# Substitutions in a nanobody designed against a phosphatase

Target, a phosphatase: MGKLTGAHIVWDWNGTLFHDNDAIIGATNAAFGELGLAPITMEQYRALYCVPVPKFYERLLGRLPTDAEWEVMDETFHRYYAEHRVACRLTDGAVELLTGWGAAGRSQSILSMYVHDELVPLVRGFGIEAHFLRVDGRTGPSGGSKAEHMERHLAALVGVEAARTVVIGDAADDAVAAMRVGARAVLYTGGSHSRASLEGVGVPVVDTLAEAVAEAERIAA

Starting nanobody, numbered sequentially along its chain: EVQLVESGGGVVQPGGSLRLSCAASGFTLSEYDSYWYRQAAGIERELIAAIFTDGAAFYVDSVKGRFTISRDNSENTMYLQMNSLRAEDTGLYYCATLGYYLGFPRGYYWGQGTLVTVSS

All structures and effects on binding described here were computed, and none was measured.

## Step 1: Leu102→Phe

Leu102→Phe, in the nanobody's CDR3 loop, left computed binding about the same. Leucine had only grazed target Asp74 and Phe77, whereas the larger ring lay against both and reached Trp70 and Met73. Binder Arg106, however, lost a backbone hydrogen bond to target Tyr49, which may have offset the added packing. The starting design remained the template, the best design so far and the basis for further substitutions.

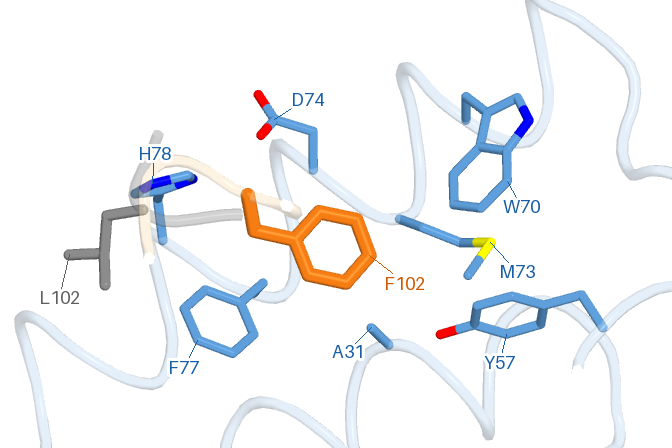
Leu102→Phe, with the old side chain gray, the new one orange and target residues blue, including Trp70, Met73, Asp74 and Phe77. The close-ups each come from a single predicted structure, whose polar contacts are dashed; the discussion ignores those that don't recur across predictions.

## Step 2: Gly107→Asp

Computed binding held steady with Gly107→Asp in CDR3. Glycine, which has no side chain, had scarcely met target Tyr49. Aspartate rested against that ring and hydrogen-bonded to target Ser197. Stripping water from a carboxylate is costly, and the new contacts perhaps only repaid that cost. The substitution was not kept.

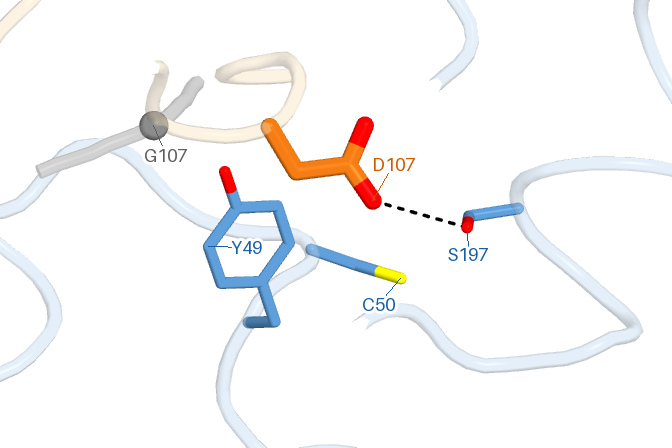
Gly107→Asp beside target Tyr49, Cys50 and Ser197.

## Step 3: Tyr109→Trp

Tyr109→Trp, also in CDR3, made no real difference to computed binding. Both rings leaned on target Val53, so the larger indole found no new partner. Target Tyr49 gained packing from binder Tyr108 but lost its hydrogen bond with the backbone of binder Arg106. The template kept its tyrosine.

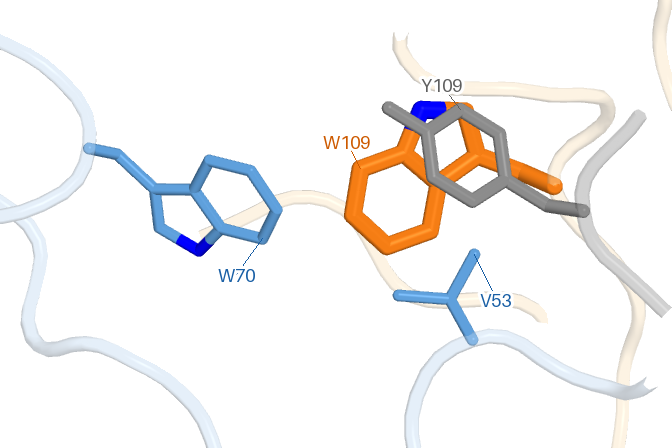
Tyr109→Trp with target Val53 and Trp70.

## Step 4: Glu31→Lys and Leu102→Phe

When Glu31→Lys in CDR1 was paired with Leu102→Phe, computed binding went down. Glu31 had shared a backbone-to-backbone hydrogen bond with target Gly144, but lysine made no lasting contact. The nanobody shifted, its Phe102 now met target His78, and its Tyr109 left target Val53. Since Leu102→Phe alone had been neutral, the lysine, by itself or in combination, was the likely cause. Neither substitution was carried forward.

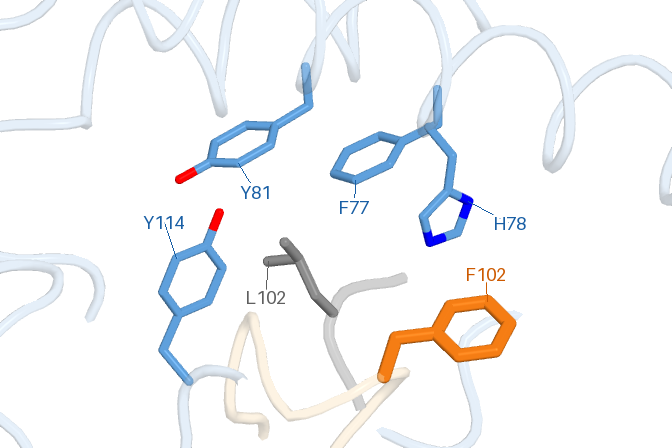
Leu102→Phe near target Phe77, His78, Tyr81 and Tyr114.

## Step 5: Thr53→Lys

Thr53→Lys in CDR2 sent computed binding down. Threonine had sat against target Ser145 and hydrogen-bonded to target Glu148. Lysine, despite its complementary charge, only brushed that glutamate. The pose moved, and binder Leu47 lost its hold on target Gly200 and Val201. A short hydroxyl side chain apparently fitted here better than a long, flexible cation, and Thr53 stayed.

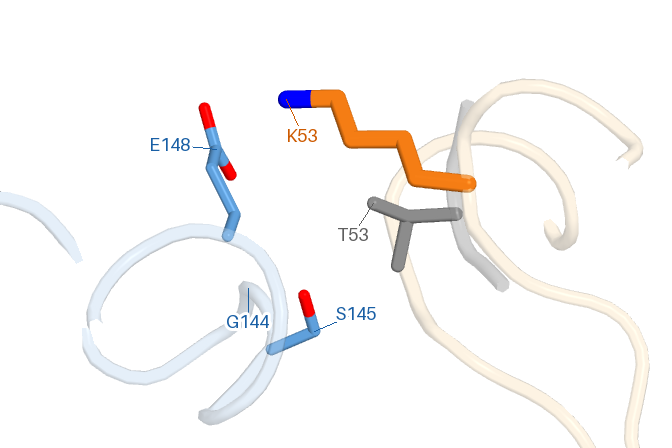
Thr53→Lys beside target Gly144, Ser145 and Glu148.

## Step 6: Phe58→Leu

With Phe58→Leu in CDR2, computed binding went up sharply. Both side chains packed against Met179 on a target helix. Elsewhere, binder Asp54 gained packing with target Glu148, while binder Trp110 parted from target Pro52. The smaller leucine may have let CDR2 settle more comfortably, although these modest changes did not explain so large a gain. This design became the template.

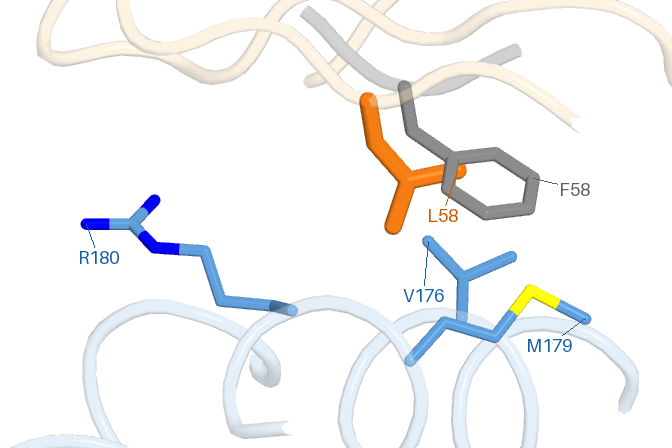
Phe58→Leu with target Val176, Met179 and Arg180.

## Step 7: Leu102→Phe and Pro105→Leu

Leu102→Phe and Pro105→Leu, both in CDR3, together moved computed binding up. In the template, Leu102 had touched target Tyr114, and Pro105 target Tyr45. Now Phe102 lay against target Phe77, His78 and Tyr81, and Leu105 against target Ile24 and Phe77. Binder Phe104 also reached target Tyr81.

Proline restricts the backbone, so its removal may have freed the loop to gather its hydrophobic side chains on this largely aromatic patch. Neither substitution was tested alone on this template, so the credit belonged to the pair. Both joined Leu58 in the new template.

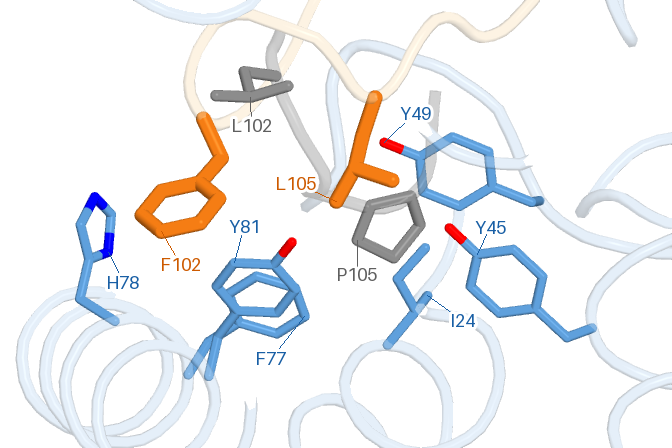
Leu102→Phe and Pro105→Leu, with the old binder laid onto the new pose, among target Ile24, Tyr45, Phe77, His78 and Tyr81.

## Step 8: Asp33→Met

After Asp33→Met in CDR1, computed binding went down. Methionine preserved the packing against target Ser145 but not aspartate's hydrogen bond to it. It also removed a negative charge near target Glu148, yet any relief from repulsion seemed to count for less than the lost polar contact. The template retained Asp33.

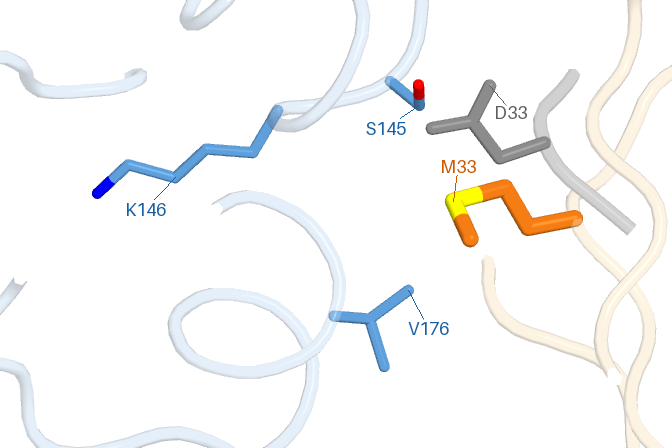
Asp33→Met near target Ser145, Lys146 and Val176.

## Step 9: Leu105→Pro and Gly107→Leu

Combining the reversal Leu105→Pro with Gly107→Leu brought computed binding down. Proline gave up target Ile24 and Phe77 and only skimmed Met113, Asp173 and His193. Leu107 found target Leu48 and Val53, but binder Tyr100 lost its contacts with target Met113 and Asp173. This fitted the idea that Leu105 helped position CDR3, though the two effects could not be separated. The pair was dropped.

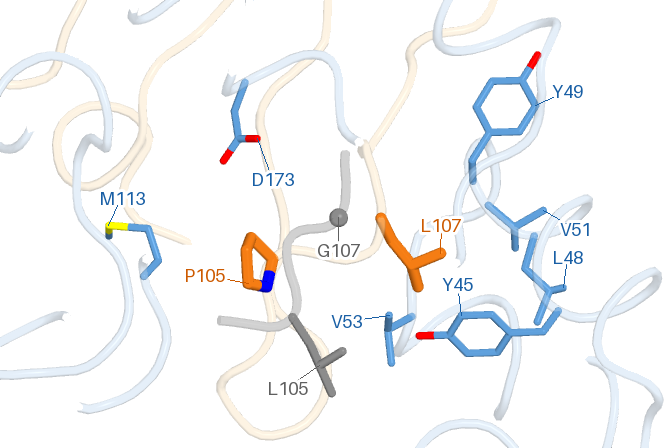
Leu105→Pro and Gly107→Leu with target Leu48, Val53, Met113 and Asp173.

## Step 10: Arg106→Pro and Gly107→Phe

The CDR3 substitutions Arg106→Pro and Gly107→Phe left computed binding essentially unchanged. Arginine had formed salt bridges with target Asp12, Asp170, Asp173 and Asp174, while lying near the like charge of Lys146. Proline lost these charge interactions but still packed against target Ala171, Asp173 and His193, and Phe107 added contact with target Leu48 and Val53. Either the new packing compensated, or the salt bridges were worth less than they appeared. The template stood.

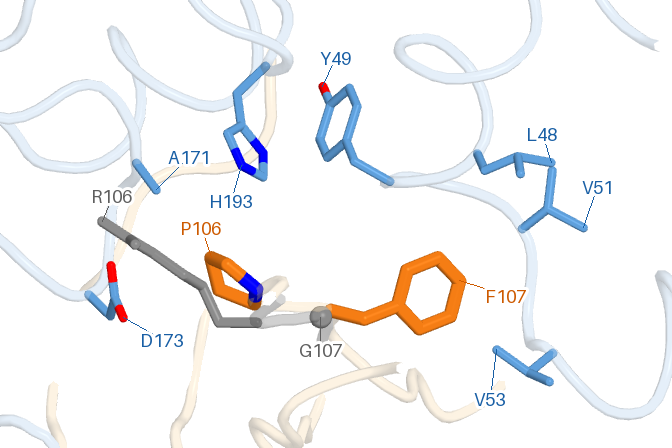
Arg106→Pro and Gly107→Phe among target Leu48, Val53, Ala171, Asp173 and His193.

## Step 11: Tyr35→Val

Computed binding went down with Tyr35→Val in CDR1. Tyrosine had rested on Val176 in a target helix, whereas valine had no stable partner. The nanobody shifted, and although its Leu98 took up contact with target Val176, its Leu47 slipped off target Val201. Hydrophobic character without reach was probably not enough, and Tyr35 was retained.

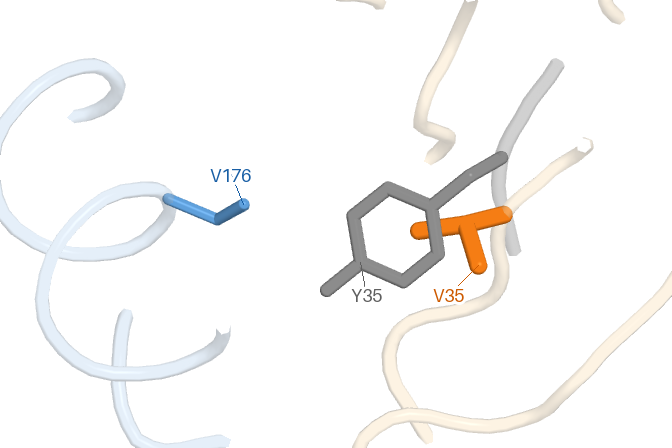
Tyr35→Val opposite target Val176.

## Step 12: Phe102→Asn and Phe104→Asn

With Phe102→Asn and Phe104→Asn in CDR3, computed binding hardly moved. Asn102 gave up target Phe77 and Tyr81 but stayed against His78 and hydrogen-bonded to it. Asn104 kept contact with target Asn14 and Tyr114, and replaced packing against Tyr81 with a hydrogen bond. Histidine and tyrosine offer polar groups as well as rings, which may explain why amides could stand in. Both phenylalanines remained in the template.

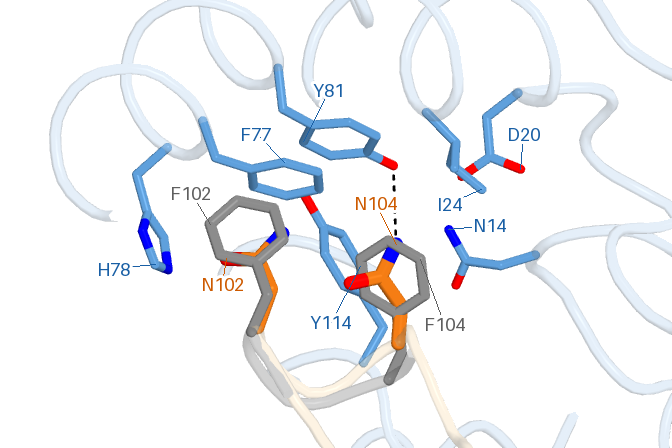
Phe102→Asn and Phe104→Asn near target Asn14, Phe77, His78, Tyr81 and Tyr114.

## Step 13: Asp33→Asn and Tyr100→Val

Asp33→Asn in CDR1 and Tyr100→Val in CDR3 drove computed binding far down. Asparagine still hydrogen-bonded to target Ser145, though it no longer packed there. Valine lost both of tyrosine's roles, packing against target Met113 and hydrogen-bonding to target Asp173. The contacts pointed to Tyr100 as the greater loss, but neither substitution was tested alone. Both were discarded.

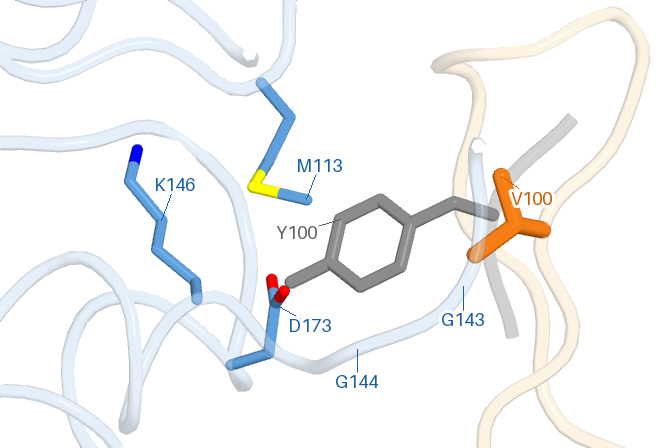
Tyr100→Val with target Met113, Gly144, Lys146 and Asp173.

## Step 14: Gly99→Ala

Gly99→Ala in CDR3 had little effect on computed binding. Glycine had made only glancing contact with target Val51, and alanine made none that persisted. Binder Tyr100 and Phe104 picked up packing with target Gly144 and Met113, respectively, to no evident benefit. The loop seemed to tolerate a methyl group, but the template kept glycine.

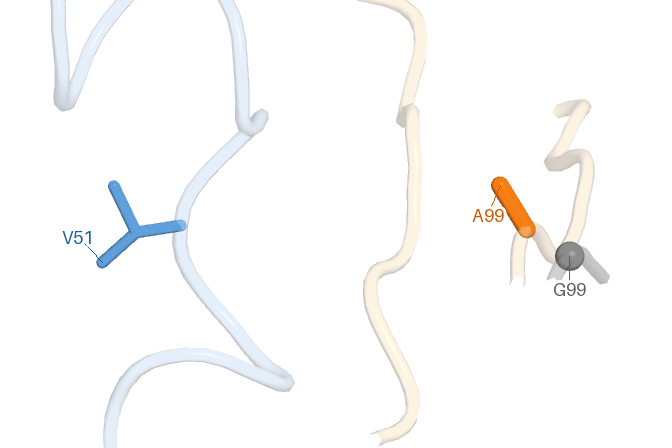
Gly99→Ala near target Val51.

## Step 15: Arg106→Lys

Computed binding stayed level after Arg106→Lys. Lysine kept the packing against target Ala171, Asp173 and His193 and the salt bridge to Asp173, but lost the bridges to Asp12, Asp170 and Asp174. This single substitution suggested that arginine's wider network added little net benefit, perhaps because burying charges is costly. Arg106 stayed in the template.

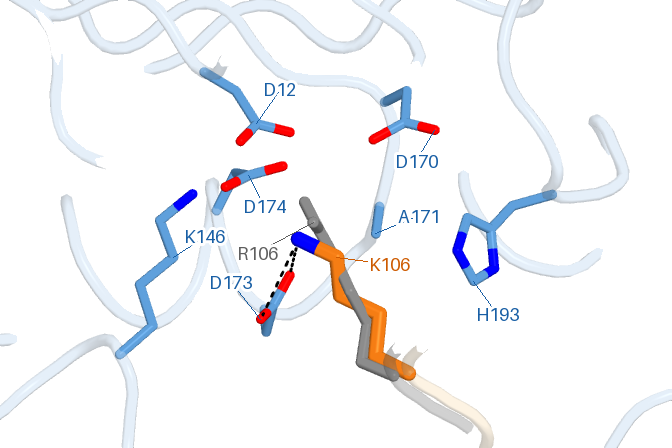
Arg106→Lys among target Asp12, Lys146, Asp170, Asp173, Asp174 and His193.

## Step 16: Asp54→His and Arg106→Ile

When Asp54→His in CDR2 accompanied Arg106→Ile, computed binding went down steeply. Histidine still touched target Glu148 but lost the backbone hydrogen bond to it and the salt bridge with target Arg180. Isoleucine kept arginine's packing without its salt bridges. A similar loss at binder position 106 had been tolerated in step 10, so suspicion fell on Asp54→His, although that comparison also involved a pair. Neither substitution was adopted.

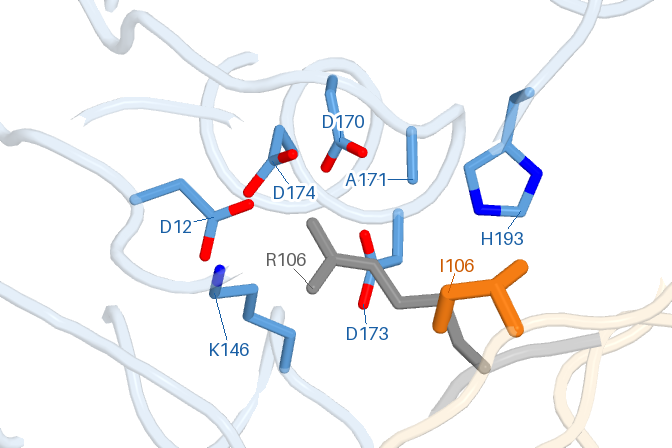
Arg106→Ile with target Asp12, Asp170, Ala171, Asp173, Asp174 and His193.

## Step 17: Phe52→Gln and Tyr101→Asn

Phe52→Gln in CDR2 and Tyr101→Asn in CDR3 left computed binding about where it was. Gln52 traded packing against target Ala147, Val176 and Arg180 for a hydrogen bond to Arg180. Asn101 kept target Val53 and hydrogen-bonded to Tyr49, but abandoned Trp70, Asp74, Phe77 and His78. New packing by binder Phe27 and Tyr32 around target Pro52 may have balanced these losses. The template was unchanged.

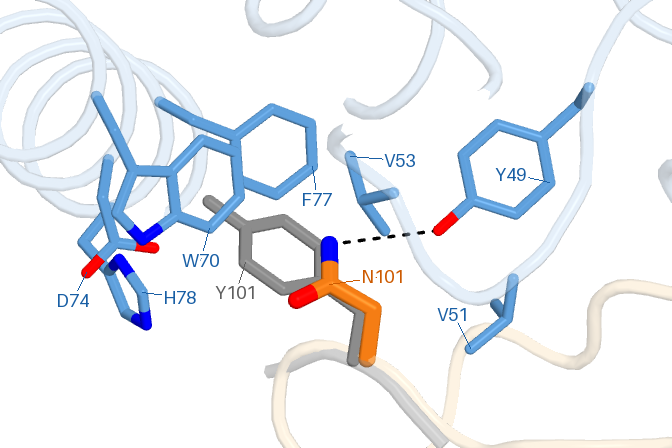
Tyr101→Asn near target Tyr49, Val53, Trp70, Asp74, Phe77 and His78.

## The resulting design

The best design overall came from step 7 and carried Phe58→Leu, Leu102→Phe and Pro105→Leu. Its computed binding was far above that of the starting nanobody, and its interface was predicted with confidence.

Final sequence: EVQLVESGGGVVQPGGSLRLSCAASGFTLSEYDSYWYRQAAGIERELIAAIFTDGAALYVDSVKGRFTISRDNSENTMYLQMNSLRAEDTGLYYCATLGYYFGFLRGYYWGQGTLVTVSS

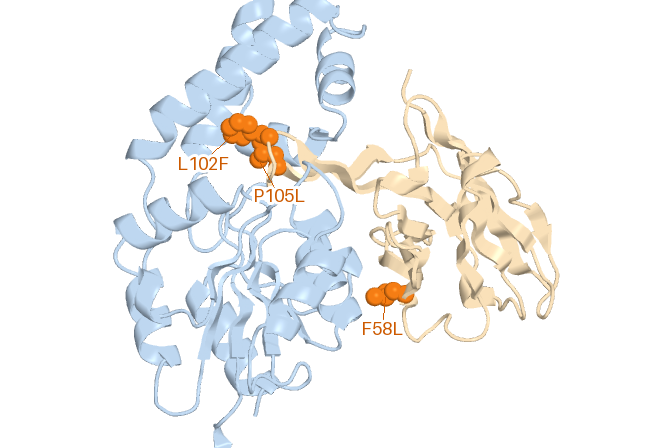
The whole complex, with the target pale blue, the nanobody pale orange and its substituted Leu58, Phe102 and Leu105 side chains as orange spheres.

## What the predictions favored

Against target Val176, Met179 and Arg180, the predictions favored well-sized side chains: leucine over phenylalanine at binder position 58, the only gain traced to a single substitution, and tyrosine over valine at 35. Nearby they favored short polar residues, with binder Asp33 bonding to target Ser145, Thr53 to target Glu148 and, less certainly, Asp54 to target Arg180.

In CDR3, they favored Phe102 and Leu105 together on the patch around target Phe77, and probably Tyr100 spanning target Met113 and Asp173. Binder position 106 accepted arginine or lysine facing the target's aspartates. Amides that formed hydrogen bonds were tolerated in pairs at binder positions 102 and 104, and at 52 and 101.

The predictions argued against long replacements at binder positions 33 and 53 and against valine at 35. On the weaker evidence of paired substitutions, they also disfavored Lys31, His54, Val100 and a return to Pro105. Extra bulk at binder positions 99, 107 and 109 brought no predicted gain, even where it added contacts.